Sequence variants of a minibinder against an LprI-like domain protein

The target is the lysozyme inhibitor LprI-like N-terminal domain-containing protein from Calotrichaceae.

Target sequence: MKLYLQISLLLLNGLLIWGTNTTPNLAQNTPKPVPQTLPPPNCKDPQTTRDTIECGRIAYREADKKLLSVYKQLQAKLGGTQKKRLITSHENWMKYRDSACAFESKMYEGGSLEPPTRISCYARVTTQRLRDLDVWLQELNRR

Starting binder sequence: VKNVDLSKVARPLLRAGRRHRDMEIDYDEFRAAVRAIASGEGLDDDDVREVALIVYFALAEAR

The predicted pose of the binder on its target:
Amino acid sequence: MKLYLQISLLLLNGLLIWGTNTTPNLAQNTPKPVPQTLPPPNCKDPQTTRDTIECGRIAYREADKKLLSVYKQLQAKLGGTQKKRLITSHENWMKYRDSACAFESKMYEGGSLEPPTRISCYARVTTQRLRDLDVWLQELNRR
Amino acid sequence: VKNVDLSKVARPLLRAGRRHRDMEIDYDEFRAAVRAIASGEGLDDDDVREVALIVYFALAEAR
């Protein structure tokens, strides 16, 4: 049985109302104090905790975007039981990522190293998963 | 073939997905949120997983 979703066509295109979803729904729109003139992070040679956090977020988002693209392409090329195995494996990997990165970051619980450790872990684990799945996408593309 | 129209709950689904993407909640919390948001739609556990992954993929394209 295949589940069909109707949300992708109309409500994602409703991105024009995006601001109302993110602004009024989030009391977290209470802004953190942000210095007006923060320098760009140095990602080529990180020098500060701030550089590590900001560059880690960038690396994680890039790896996550690429991973999802590779995963979608694998799903489209796989059928039957192998598709189900990929779905199960990826769900279990997300659970592994969450718990592994919680363990690493909570070694510094409450301290200034907790946030940079957490985001660096997410970026690293996600990059490795991307590399692992890309091997199989390249293999399927050669067939 | 089962068709499920989730358009009336798309907004809270996407909001839960963004929280997961931004590491505010973990995957188990995200899947639980999907189950709660779509509770009136008769989804089994496999359906909930599929909805969670579809939301997850849709947000990747919005970056």

All structures here are modeled, so every effect on binding is a prediction and not a measurement.

The first step gives the starting binder serine in place of Leu6 and aspartate in place of Met23, and the variant comes out far behind in the prediction. Binder Leu6 only grazes target Ile7, whereas the loop residue Met23 rests against target Tyr60, Arg118, Ile119 and Tyr122, with a backbone hydrogen bond to Arg118. The variant cannot be placed reliably, plausibly because a short, charged side chain suits this largely nonpolar patch poorly. The starting design remains the current lead.

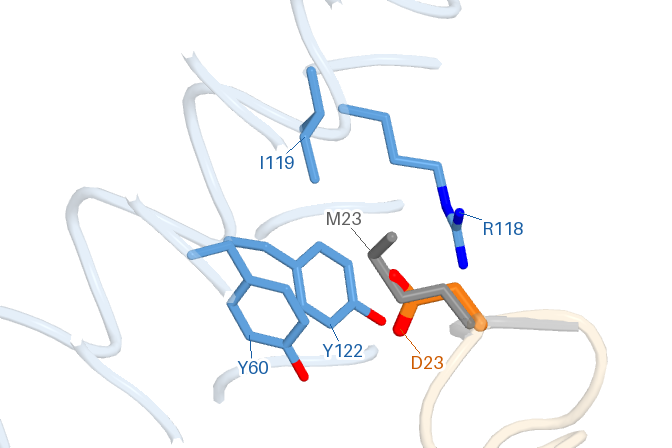
Aspartate in place of Met23, overlaid on the earlier pose, with the old side chain gray, the new one orange, and target Tyr60, Arg118, Ile119 and Tyr122 blue. Only one of the repeated predictions is pictured each time, with dashes for its possible hydrogen bonds; the discussion ignores those that don't recur across predictions.

Asparagine in place of Asp28, with histidine in place of Tyr56, is computed to be unfavorable. In the binder's second helix, position 28 gives up a salt bridge to target Lys95. In the third, Tyr56 hydrogen-bonds to target Asp64 and lies against Leu68 and Met94, while histidine makes only glancing contact. Either loss could account for the decline.

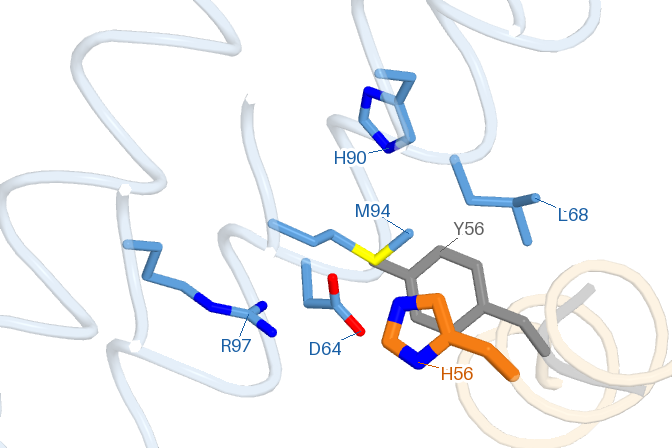
Histidine in place of Tyr56, near target Asp64, Leu68 and Met94.

With histidine in place of Asp5 and asparagine in place of Tyr27, the binder is much less likely to bind, by the model. Its Asp5 merely brushes target Gln6, but Tyr27, in the second helix, covers target Glu91, Met94 and Lys95 and hydrogen-bonds to Glu91 and, through the backbone, Asp98. No dependable pose emerges, and loss of the broad aromatic ring is the likelier cause.

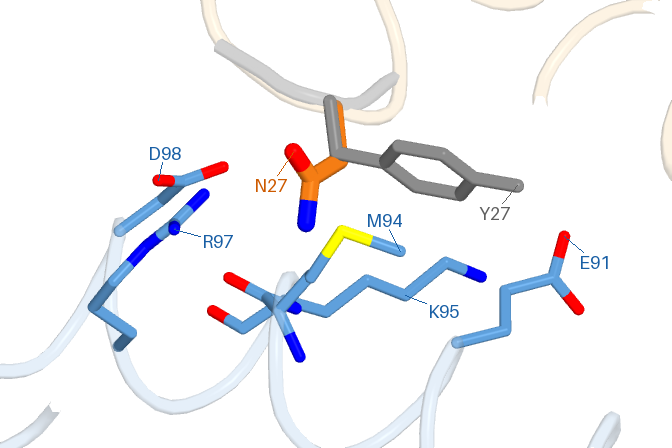
Asparagine in place of Tyr27, overlaid on the earlier pose beside target Glu91, Met94 and Lys95.

Glutamate in place of both Arg11 and Tyr27 falls far behind in the prediction. Binder Arg11 has no consistent target partner, while glutamate at 27 would remove the ring and bring negative charge near target Glu91 and Asp98. That may be why the binder's placement becomes uncertain, although neither mutation is tested alone.

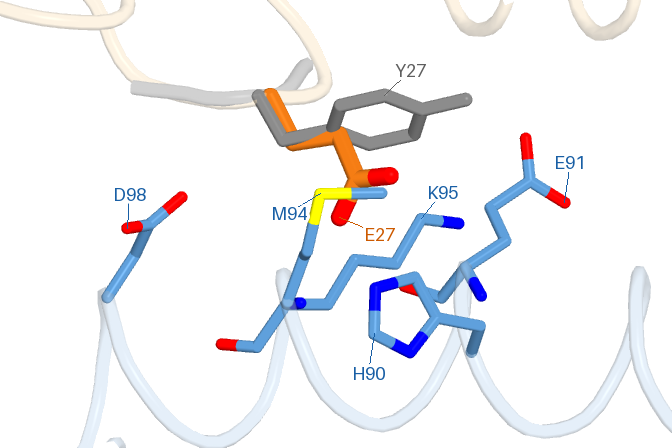
Glutamate in place of Tyr27, overlaid on the earlier pose beside target Glu91 and Asp98.

Leucine in place of Tyr56 and glutamate in place of Arg63 are together computed to be strongly favorable. The binder's terminal Arg63 pairs with target Asp64 but sits near the like charge of target Arg61, with which glutamate instead forms a salt bridge. Leucine keeps the contact with target Leu68 and loses the hydrogen bond to Asp64. The pose shifts, bringing binder Leu53 against target Tyr71. Better charge matching and closer nonpolar packing may both contribute, and this variant becomes the current lead.

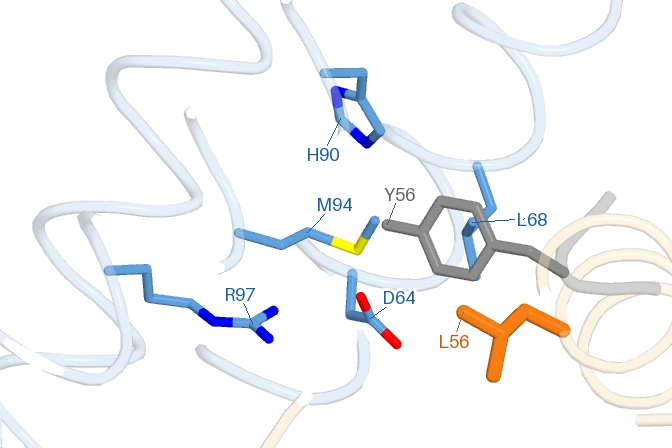
Leucine in place of Tyr56, near target Asp64, Leu68 and Met94.

Phenylalanine in place of Leu14, combined with tryptophan in place of Leu56, puts the prediction far behind the current lead. Binder Phe14 reaches target Leu11, Trp56 still meets target Leu68, and new contacts form with target Lys2 and Leu3. The contacts do not explain the loss.

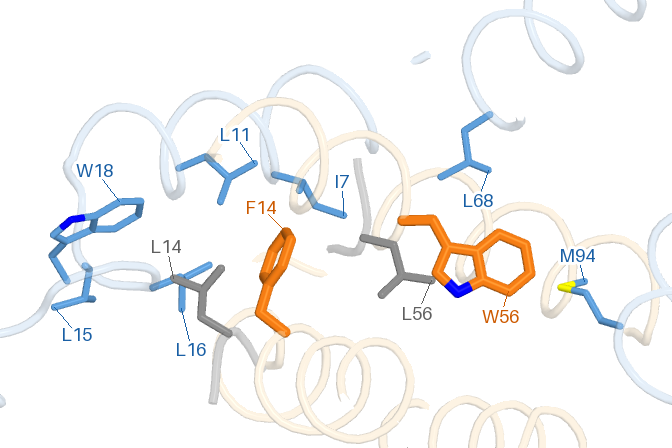
Tryptophan in place of Leu56 and phenylalanine in place of Leu14, with target Leu11, Leu15 and Leu68.

The next step, lysine in place of Arg31 and leucine in place of Ile54, comes out ahead in the prediction. Lysine preserves the salt bridge to target Glu91 and remains near target Lys95. In the third helix, leucine keeps target Tyr4 and Ile7 while exchanging Ser8 and Leu11 for Leu3. The pose moves, and binder Leu14 and Ala58 take up target Leu11. A better fit to this hydrophobic stretch is one possible reason, and both mutations join the current lead.

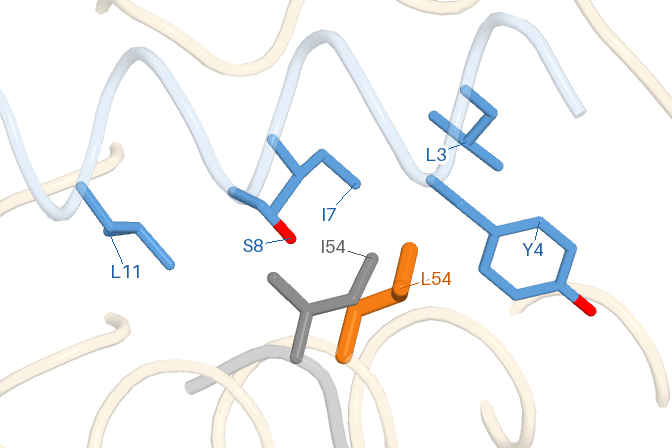
Leucine in place of Ile54, beside target Leu3, Tyr4 and Ile7.

By the model, glutamate in place of His20 and histidine in place of Arg21 make binding much less likely. In the binder's first helix, His20 hydrogen-bonds to target Arg97, and Arg21 leans on target Arg61 despite their like charges. Charge alone would seem to favor the mutations, so the absence of a trustworthy pose has no simple explanation.

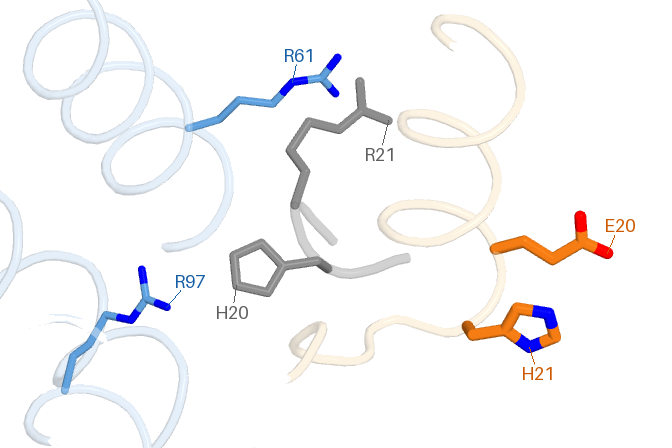
Glutamate in place of His20 and histidine in place of Arg21, overlaid on the earlier pose beside target Arg61 and Arg97.

Lysine in place of Arg49 with tryptophan in place of Ala60 is computed to be strongly unfavorable. Both lie in the third helix, and lysine retains the salt bridge to target Glu91. Alanine sits against target Leu68, whereas tryptophan also spreads over Arg61, Asp64 and Lys65, hydrogen-bonding to Asp64. Its bulk may be hard to accommodate, but the contacts themselves reveal no penalty.

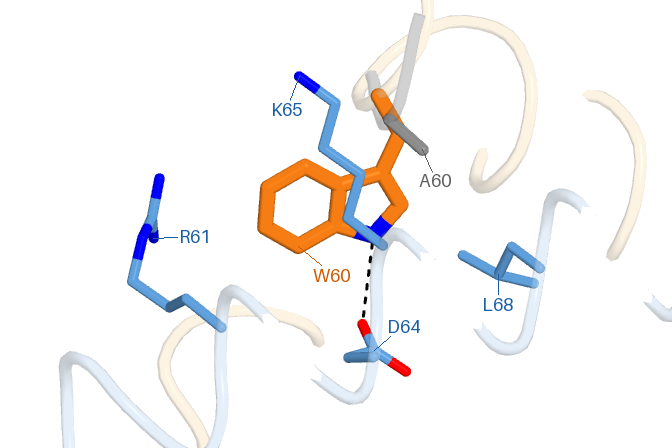
Tryptophan in place of Ala60, with target Arg61, Asp64, Lys65 and Leu68.

A single mutation, isoleucine in place of Phe57, makes the design more likely to bind, by the model. Either side chain reaches from the third helix to target Leu68, Tyr71 and Lys72. With isoleucine, binder Leu53 gains packing against target Met94 and binder Glu61 against target Lys72, while binder Lys31 is no longer near target Lys95. The smaller residue probably lets the helix settle more closely, and it is carried into the current lead.

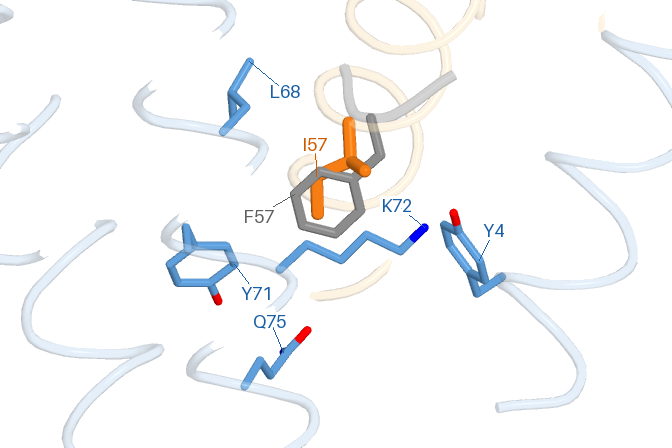
Isoleucine in place of Phe57, beside target Leu68, Tyr71 and Lys72.

Tyrosine in place of both Leu14 and Arg49 comes out far behind in the prediction. Binder position 14 loses target Leu11. Position 49 leaves target Ile87 and its salt bridge with Glu91, and in a shifted pose meets target Tyr60, Arg61 and Asp64. A new hydrogen bond to Asp64 apparently does not compensate.

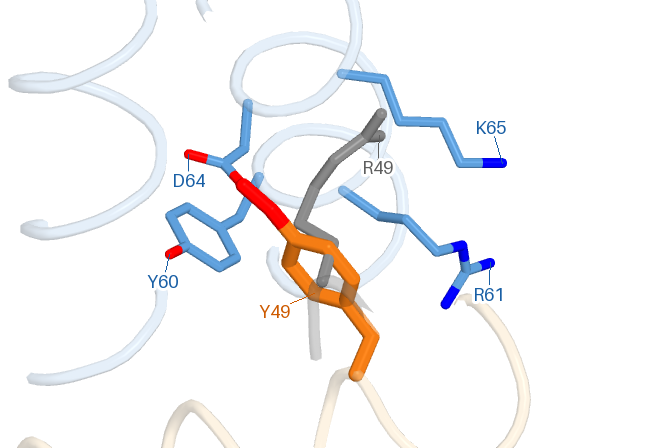
Tyrosine in place of Arg49, with the earlier binder overlaid on the new pose near target Tyr60, Arg61 and Asp64.

Asparagine in place of Met23 and tryptophan in place of Glu63 are computed to be highly unfavorable. In the current lead, Glu63 makes a backbone hydrogen bond with target Lys65, and Met23 still occupies the patch around target Tyr60 and Ile119. The variant has no reliable placement, which again suggests that a short polar residue cannot stand in for methionine, though tryptophan may share the blame.

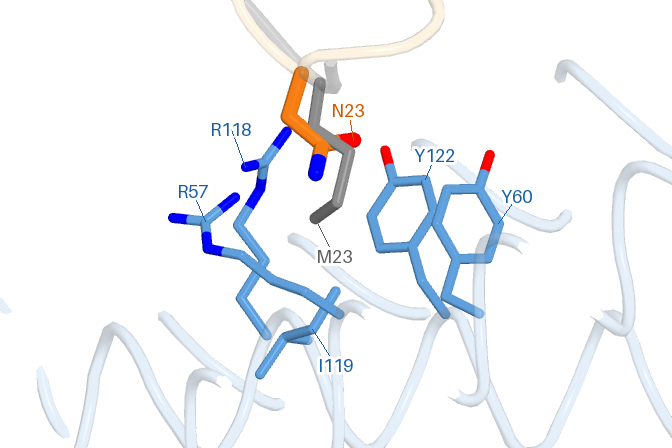
Asparagine in place of Met23, overlaid on the earlier pose beside target Tyr60, Ile119 and Tyr122.

Isoleucine in place of both Val51 and Leu54 leaves the prediction about level. Binder position 51 firms up its light contact with target Leu3, while position 54 lets go of target Leu3 and Tyr4, and binder Asp45 approaches the like charge of target Glu91. Gains and losses may cancel, and the current lead is kept.

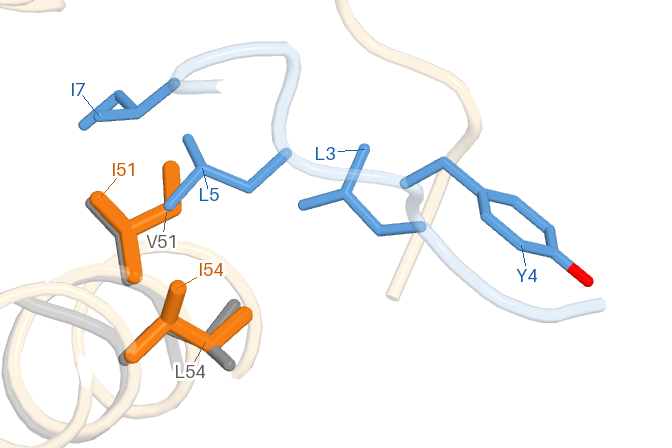
Isoleucine in place of Val51 and Leu54, near target Leu3, Tyr4 and Ile7.

With aspartate in place of Ile57, binding is far less likely, by the model. Aspartate forms a salt bridge to target Lys72 but abandons Leu68 and Tyr71. Binder Leu56 and Ala60 also lose target Leu68, and binder Arg49 loses its salt bridge to target Glu91. This isolated mutation suggests that nonpolar packing at 57 matters more than a charge pair.

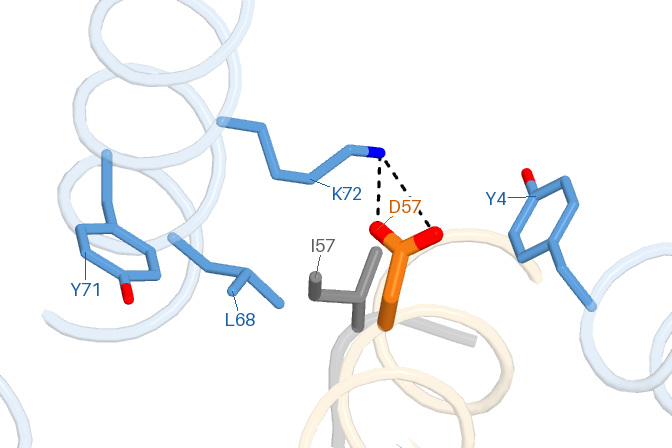
Aspartate in place of Ile57, beside target Leu68, Tyr71 and Lys72.

Phenylalanine in place of Leu14 and isoleucine in place of Asp26 leave the variant far behind in the prediction. Binder Leu14 contacts target Leu11, and the loop residue Asp26 lies against target Asp98. Removing that like-charge pair might be expected to help, yet no credible pose results, and the contacts leave the cause open.

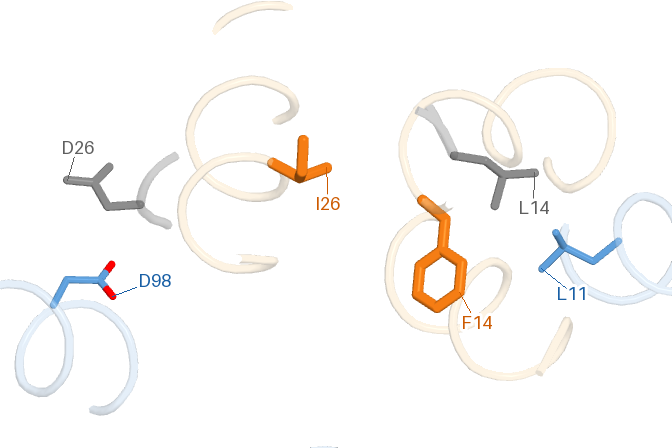
Phenylalanine in place of Leu14 and isoleucine in place of Asp26, overlaid on the earlier pose with target Leu11 and Asp98.

Glutamate in place of Asp5 with leucine in place of Glu61 is computed to be roughly neutral. Binder position 5 loses only a faint contact with target Gln6. Leucine stays against target Lys72 but forfeits the salt bridge there and a hydrogen bond to target Tyr4. The pose shifts, shedding some contact with target Leu68 and Tyr71, while binder Arg49 gains a possibly compensating hydrogen bond to target Thr88. Neither mutation is retained.

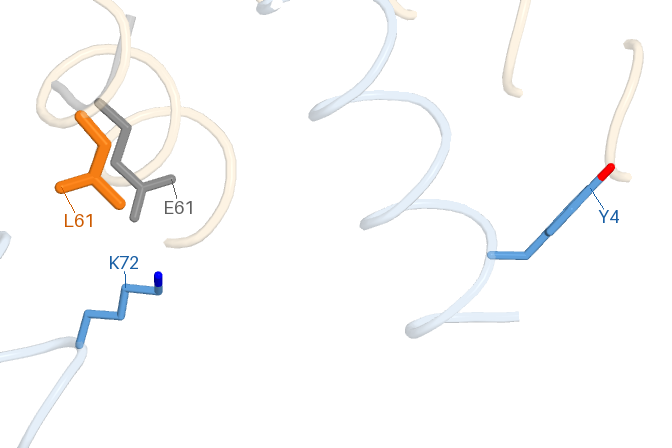
Leucine in place of Glu61, near target Tyr4 and Lys72.

Tyrosine in place of Ile57 and phenylalanine in place of Glu61 make the design much less likely to bind, by the model. Tyrosine keeps only target Lys72, and phenylalanine moves to target Lys65 and Ser69. Binder Leu14, His20 and Met23 lose interactions with target Leu11, Arg97 and Arg118, respectively, suggesting that the added bulk displaces the whole binder.

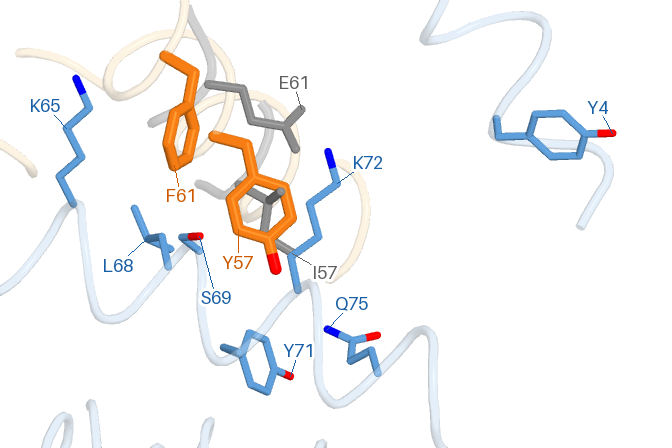
Tyrosine in place of Ile57 and phenylalanine in place of Glu61, near target Lys65, Ser69 and Lys72.

The best design overall carries Lys31, Leu54, Leu56, Ile57 and Glu63. It comes out far ahead of the start in the prediction, with a confidently modeled interface.

Final binder sequence: VKNVDLSKVARPLLRAGRRHRDMEIDYDEFKAAVRAIASGEGLDDDDVREVALLVLIALAEAE

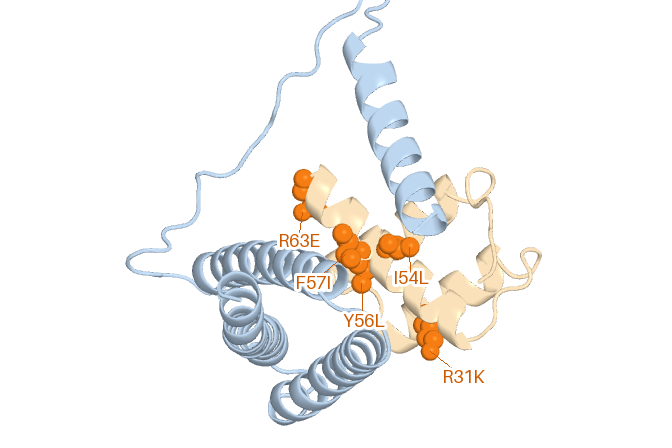
The final complex, with the target pale blue, the binder pale orange, and side chains that differ from the start as orange spheres.

For this target, the predictions favor a binder with methionine at 23, against target Tyr60, Arg118, Ile119 and Tyr122, and tyrosine at 27, across target Glu91, Met94 and Lys95. Along the third helix they favor aliphatic side chains of modest size: binder Leu53, Leu56, Ile57 and Ala60 cover the surface around target Leu68 and Tyr71, and binder Leu54 meets target Leu3 and Tyr4. The evidence is firmest at 57, the only position mutated alone.

Around this core, the favored design pairs binder Asp22 with target Arg61, binder Asp28 with target Lys95, binder His20 with target Arg97, and binder Lys31 and Arg49 with target Glu91. The salt bridge from binder Glu61 appears dispensable. The predictions disfavor short polar or acidic residues at 23, 27 and 57, as well as the combinations that introduce aromatic rings at 14, 49, 56, 57 or 60, even when those rings add contacts.